Client: A methionine near the end of a helix stands out at this site on a DUF448 domain-containing protein from Mollicutes.

The target is: MKHTPLRTCLITREKLPKNQLLRIVKTKDQGVIFDSTGKMNGRGAYIKNDIKVIKKAKQKKLLSKHFETDVHASLYETLEAMCHDA

The starting minibinder, our first lead, is: QQQQQEQQEEQLEQQLEQQVQQQGGQQALYRAGAREYGGRSAGYQFYMQLISLLRLRRFARQMRSPRRRRRVLRVARRQLRERRRILRAAQ

The two are predicted to dock like this:
């Protein structure tokens, strides 16, 4: 079986397999978007695929802090939709 | 009525994908974003968000979970609808 690389969740600091994380990328022009492919160019951050974690990041603007730029509300909406948790 | 509106949404989404791939389509998207949000950087963010949404829609259609697939498609479709309104208003 294949080994899934571990990455650190930006919010919880847990080391998790990449398939349990959502990747967000800041592009050259400082757009912060969800990377559904996992292969987009740019500086990436990972967030645990957990609705409570995503809502915390939204409430405390942690993605904006991390990427040092404004983050569109639609990104958080996409991340919430991607979650496995009800 | 709901089925007919979903078919219209699919057609509009396909038209948007074609516009994005056409020569000059990228420039129109940049202008719409810059006009709506003010500034060149906003134009690129609008374009990148639109591309990301089209990729999300494609990704969601391949999801195995029907419940998750419907949820993600609903979000992507709504956000694409907003981008189409912005494009229409900018022309």
């Amino acid at each position: 079986m294949k080994h899934t690389p571990l990455r650190t969740c930006l919010i919880t600091r847990e080391k998790l397999p990449k398939n349990q994380l959502l990747r967000i990328v800041k592009t050259k022009d400082q757009g912060v978007i969800f990377d559904s492919t996992g292969k987009m160019n740019g500086r990436g951050a990972y967030i645990k695929n957990d609705i409570k974690v995503i809502k915390k990041a939204k409430q405390k603007k942690l993605l904006s802090k991390h990427f040092e730029t404004d983050v569109h509300a639609s990104l958080y909406e996409t991340l919430e939709a991607m979650c496995h948790d009800a | 009525q709901q089925q007919q509106q979903e078919q219209q949404e699919e057609q509009l989404e396909q038209q948007l994908e074609q516009q994005v791939q056409q020569q000059g389509g990228q420039q129109a998207l940049y202008r719409a974003g810059a006009r709506e949000y003010g500034g060149r950087s906003a134009g690129y963010q609008f374009y990148m968000q639109l591309i990301s949404l089209l990729r999300l829609r494609r990704f969601a259609r391949q999801m195995r979970s029907p419940r998750r697939r419907r949820r993600v498609l609903r979000v992507a479709r709504r956000q694409l609808r907003e981008r189409r309104r912005i494009l229409r208003a900018a022309q």

Consultant: Every structure and outcome here is computed by a prediction model, not measured. I flag target residues as such; all others are the binder's.

Client: Do alanine in place of Ser52, lysine in place of Arg55, isoleucine in place of Arg71 and glycine in place of Val72 disrupt association?

Consultant: Yes, predicted association is disrupted, with no reliable pose. Losing hydrogen bonds from Ser52 and Arg71 to the target's backbone may contribute.

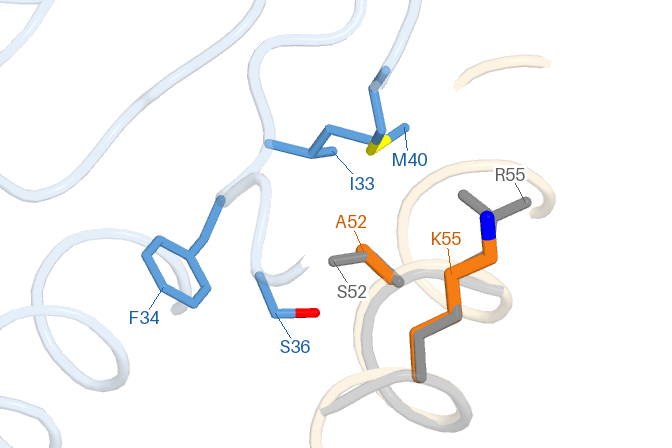
Alanine and lysine in place of Ser52 and Arg55, overlaid on the earlier pose near target Ile33 and Phe34, with old side chains gray, new orange and target blue. Throughout, dashed lines are the polar contacts of just the one model drawn; only those that persist from model to model count as bonds in the text.

Client: How would tyrosine in place of Arg68 and threonine in place of Val72 fare?

Consultant: Likely worse than the current lead, with placement uncertain. Arg68 hydrogen-bonds to target Met82 and His84, while Val72 rests against target Ala81 and Met82, a nonpolar patch that may suit threonine less.

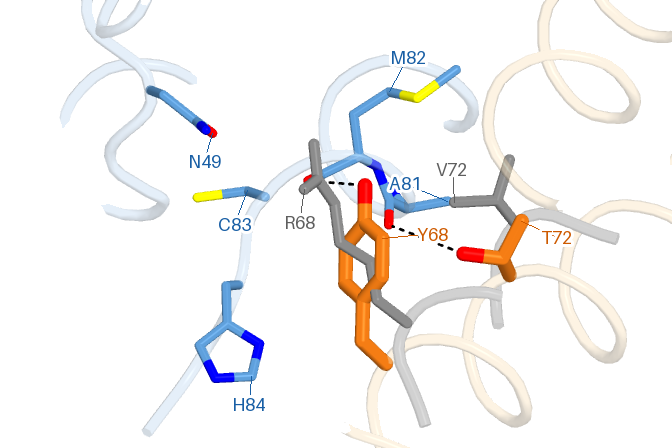
Tyr68 and Thr72 replacements near target Ala81, Met82 and His84.

Client: Does a variant with proline in place of Tyr44, valine in place of Ser52, lysine in place of Arg68 and tryptophan in place of Arg71 outperform the current lead?

Consultant: No, it is predicted to underperform, without a settled pose. Proline may distort the third helix, and valine lacks the hydroxyl serine offers target Phe34.

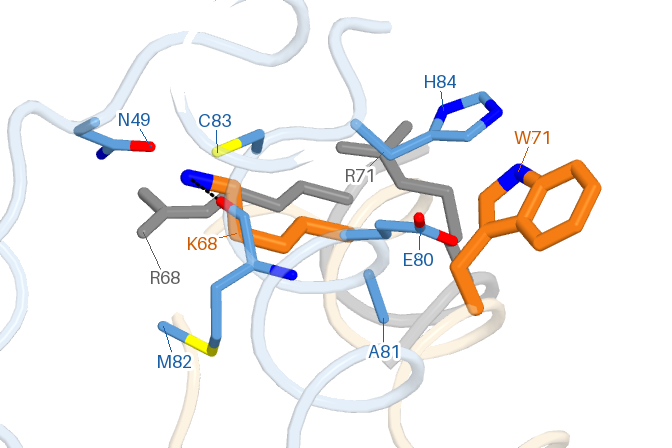
Lys68 and Trp71 replacements near target Ala81, Met82 and Cys83.

Client: What do isoleucine in place of Gln49, phenylalanine in place of Arg71, alanine in place of Gln79 and threonine in place of Arg83 do to the complex?

Consultant: They weaken it greatly in the model. The new arrangement is uncertain, but alanine cannot reproduce Gln79's hydrogen bonds to target Ser74 and Glu77.

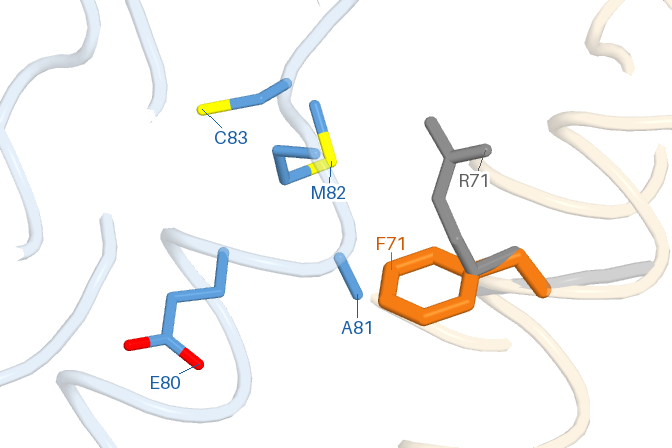
The Phe71 replacement, overlaid on the earlier pose near target Ala81 and Cys83.

Client: Is the binder poorer with arginine in place of Tyr44, proline in place of Ser52, histidine in place of Arg71 and asparagine in place of Arg78?

Consultant: Yes, it is predicted poorer, with no dependable placement. Possible causes include proline within a helix and losing Arg78's salt bridge to target Glu77.

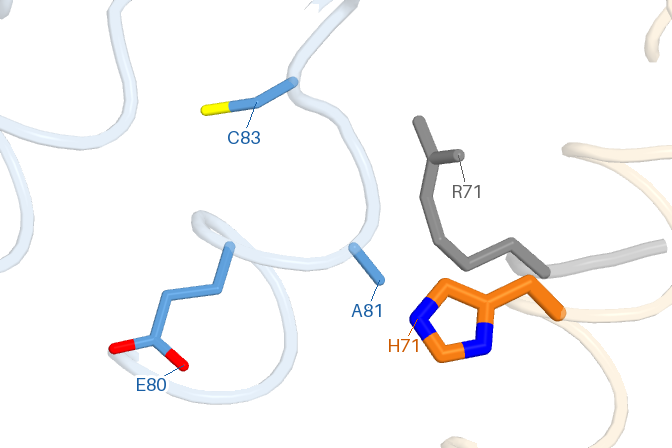
The His71 replacement near target Ala81 and Cys83.

Client: Is binding tighter or looser with arginine in place of Ser41, glycine in place of Met48, isoleucine in place of Leu50 and phenylalanine in place of Leu56?

Consultant: Tighter, by prediction, so this becomes the current lead. The contacts don't explain why: Phe56 meets target Phe34 and Thr78 as leucine does, Gly48 gives up packing against target Thr27 and Ile33, and Arg41 and Ile50 make no lasting contact.

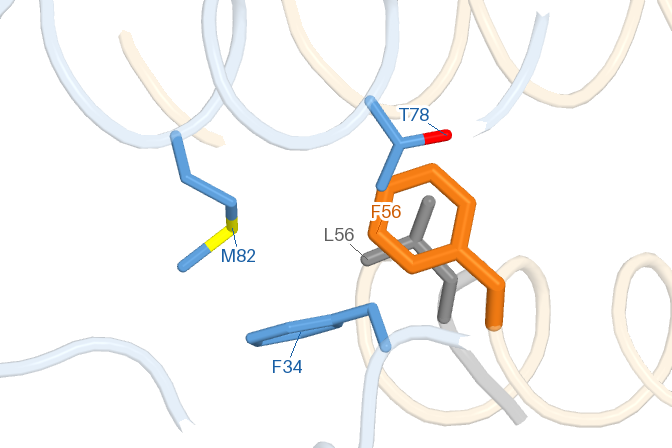
The Phe56 replacement near target Phe34 and Thr78.

Client: Do isoleucine in place of Tyr44 and phenylalanine in place of Tyr47 disrupt association?

Consultant: No, predicted association improves, and both carry forward. Ile44 nestles against target Asp29, which tyrosine by now only grazes. That closer fit may help, though Phe47, which stays off the target, could contribute indirectly.

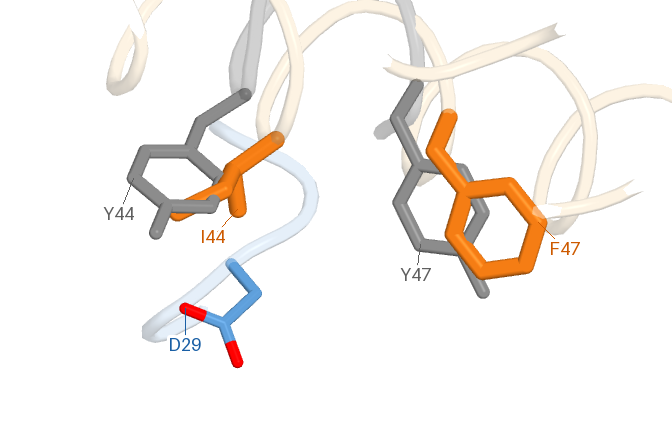
Ile44 and Phe47 replacements near target Asp29.

Client: How would valine in place of Met63 and leucine in place of Arg67 fare?

Consultant: Likely worse than the current lead. The shorter valine no longer reaches target Met82, and uncharged leucine forfeits a salt bridge with target Asp85.

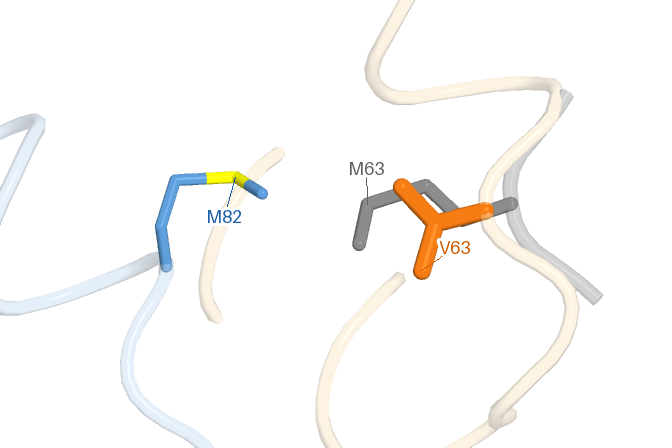
The Val63 replacement near target Met82.

Client: Does a variant with glutamine in place of Phe59 and phenylalanine in place of Arg71 outperform the current lead?

Consultant: No, it is predicted to underperform badly. Gln59 only skims target Ser36 and Met82, where the ring sits snugly. Phe71 loses arginine's bonds to target Ala81, Cys83 and Asp85, and neighbouring Val72 loses its packing.

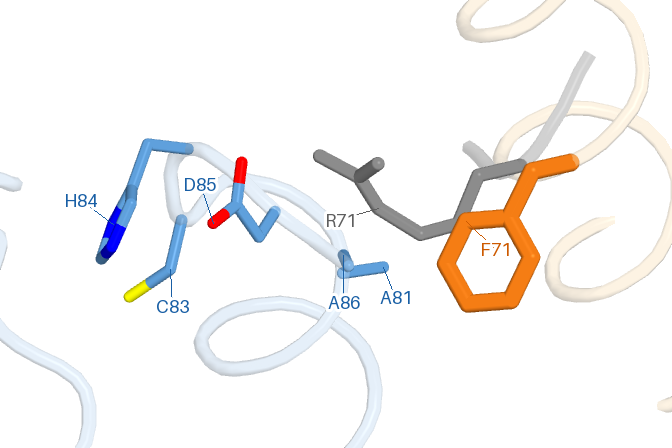
The Phe71 replacement near target Ala81, Cys83 and Asp85.

Client: What do glutamate in place of Arg67, phenylalanine in place of Arg68, methionine in place of Val75 and arginine in place of Gln79 do to the complex?

Consultant: They sharply weaken the modelled complex, leaving its geometry unclear. Glutamate may repel target Asp85, arginine's partner, and the larger Met75 and Arg79 may crowd the target's helix.

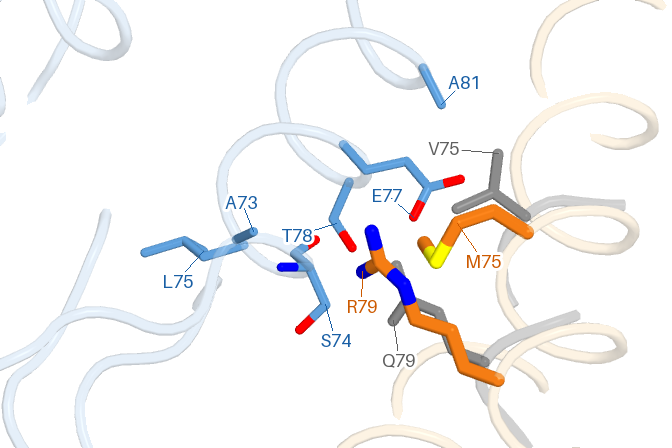
Arg79 and Met75 replacements, overlaid on the earlier pose near target Ser74, Glu77 and Ala81.

Client: Is the binder poorer with lysine in place of Phe56, lysine in place of Arg71, methionine in place of Val72 and isoleucine in place of Arg83?

Consultant: Yes, far poorer by prediction, with no trustworthy pose. Lys56 would put a charge against target Phe34, which probably prefers a nonpolar neighbour.

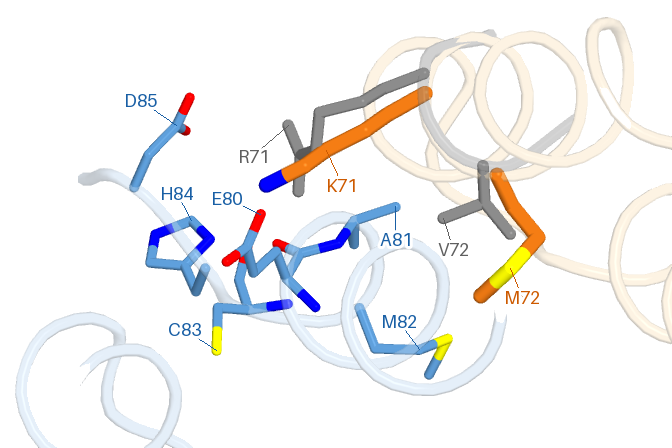
Lys71 and Met72 replacements, overlaid on the earlier pose near target Ala81, Met82 and Asp85.

Client: Is binding tighter or looser with asparagine in place of Gln49 and leucine in place of Phe56?

Consultant: Much tighter in the model, making this the current lead. The restored Leu56 still meets target Phe34, while position 49 shifts its light touch from target His72 to target Val32 and Ile33. Gln45 gains a hydrogen bond to target Val32's backbone, and Ile44 reaches target Gln30. The smaller side chains may let the helix settle closer, but neither earns sole credit.

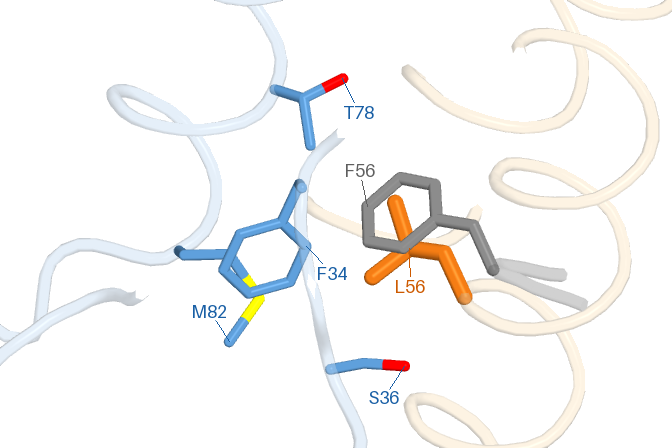
The Leu56 replacement near target Phe34 and Thr78.

Client: Do serines in place of Asn49 and Arg67, with aspartates in place of Arg68 and Arg83, disrupt association?

Consultant: Yes, predicted association suffers severely, and no clear pose emerges. The current lead's Arg68 and Arg83 hydrogen-bond to target Met82 and Ser74, respectively. Short, acidic aspartates probably cannot substitute.

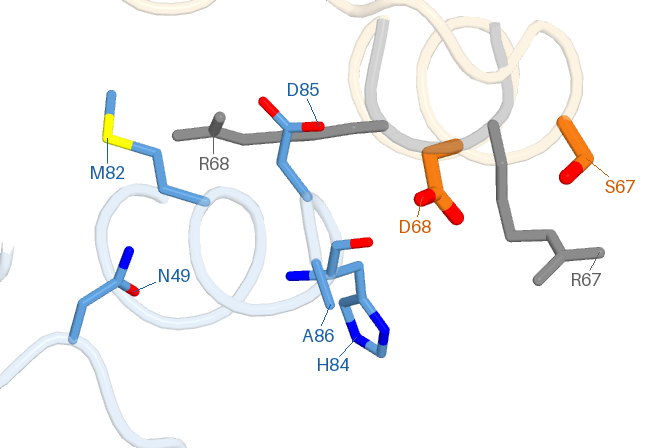
Asp68 and Ser67 replacements near target Met82 and Asp85.

Client: How would valines in place of Leu53 and Arg78 fare?

Consultant: Likely worse than the current lead. Target Glu77 loses its salt bridge with Arg78 and its packing with Val75, which may matter more than Leu53's faint contact with target Thr78 disappearing.

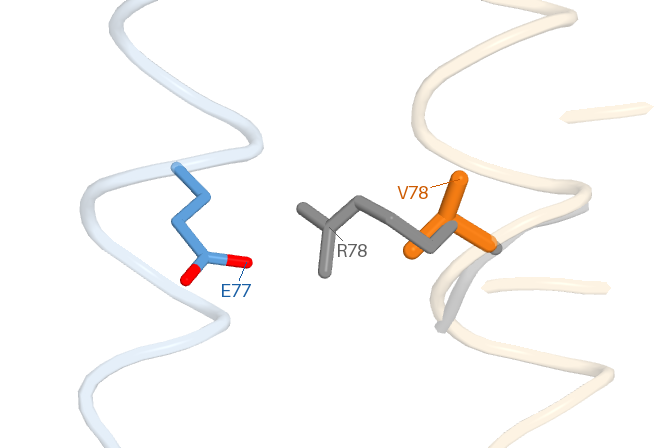
The Val78 replacement near target Glu77.

Client: Does a variant with tyrosine in place of Phe47, aspartate in place of Ser52, lysine in place of Leu53 and leucine in place of Phe59 outperform the current lead?

Consultant: No, it is expected to fall far short, although Tyr47 reaches target Gln30 and Lys53 bonds to target Thr78. Asp52 loses serine's hydrogen bond to target Phe34's backbone, and Leu59 trades target Ser36 for target Met82; either could be costly.

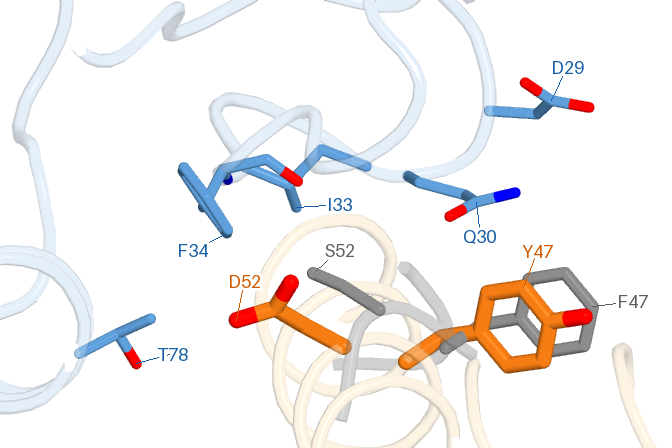
Asp52 and Tyr47 replacements near target Gln30, Ile33 and Phe34.

Client: What do leucine in place of Phe59 and histidine in place of Arg71 do to the complex?

Consultant: They are predicted to weaken it greatly. His71 merely brushes target Ala81, losing arginine's backbone bonds and salt bridge, and Val72 comes away too. The previous variant keeps those contacts despite Leu59, suggesting histidine is too short, though leucine may share responsibility for the outcome.

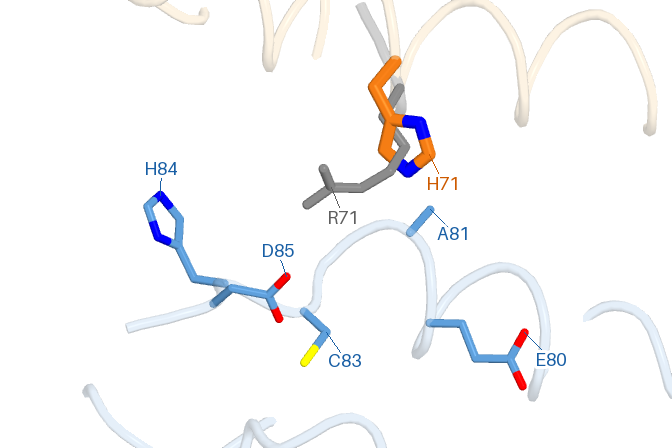
The His71 replacement near target Ala81, Cys83 and Asp85.

Client: Is the binder poorer with tyrosine in place of Arg68 and serine in place of Val75?

Consultant: Yes, much poorer in the model, which cannot place it reliably. Tyrosine probably sacrifices the backbone bond to target Met82, and small, polar serine offers less packing against target Glu77 and Ala81.

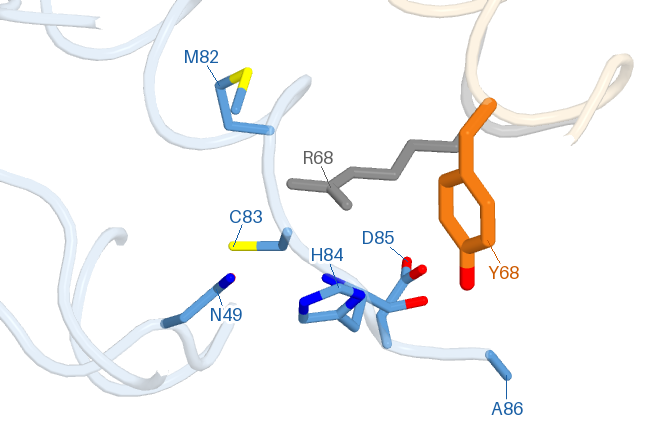
The Tyr68 replacement, overlaid on the earlier pose near target Met82 and His84.

Client: Is binding tighter or looser with glycine in place of Tyr30, leucine in place of Phe59, lysine in place of Arg68 and serine in place of Gln79?

Consultant: Far looser, by prediction. Lys68 keeps the backbone bond to target Met82, but Ser79 loses glutamine's bonds to target Ser74 and Glu77, and Arg71 parts from target Asp85. Leu59 again leaves target Ser36, and glycine may destabilize the second helix.

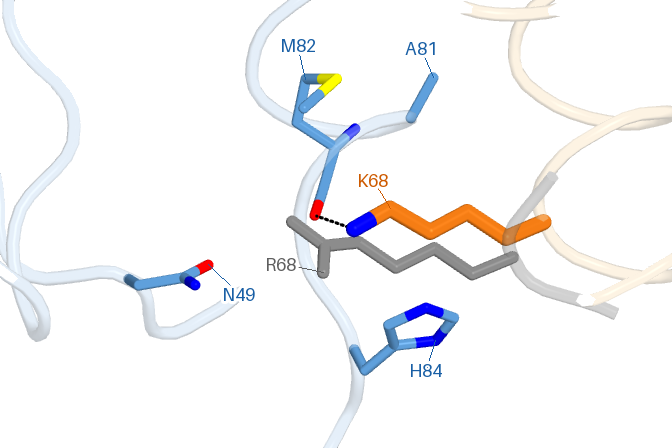
The Lys68 replacement near target Met82 and His84.

Client: Which design comes out best overall?

Consultant: The one carrying Arg41, Ile44, Phe47, Gly48, Asn49 and Ile50, with Leu56 restored. It is predicted to bind far better than the start, with a confidently modelled interface.

Its sequence is: QQQQQEQQEEQLEQQLEQQVQQQGGQQALYRAGAREYGGRRAGIQFFGNIISLLRLRRFARQMRSPRRRRRVLRVARRQLRERRRILRAAQ

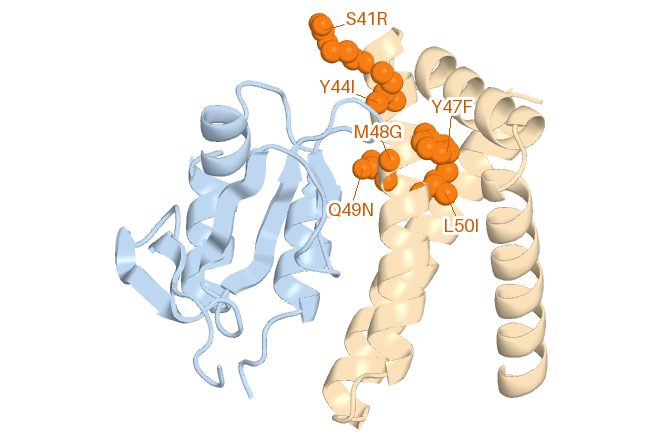
The final complex, target pale blue and binder pale orange, with side chains differing from the start as orange spheres.

Client: What does this target want from a binder?

Consultant: The predictions favor two complementary helices, though replacements come in groups, so individual roles remain inferences. On the binder's third helix, they favor Ile44 against the target's Asp29 loop, Gln45 and Ser52 hydrogen-bonding to the target's strand backbone, compact Asn49, nonpolar Leu56 against target Phe34, and aromatic Phe59.

Around the fourth helix, they favor nonpolar Met63, Val72 and Val75 covering target Ala81 and Met82. Long polar side chains surround that patch: Arg68 and Arg71 reach the backbone where the target's helix ends, while Arg78, Gln79 and Arg83 engage target Glu77 or Ser74.

They disfavor prolines in the third helix, charge at position 56, acidic replacements for the fourth helix's arginines, and shortening Arg78 or Gln79. Every variant replacing Ser52, Phe59, Arg68 or Arg71 is predicted to bind worse, so those are the first to preserve.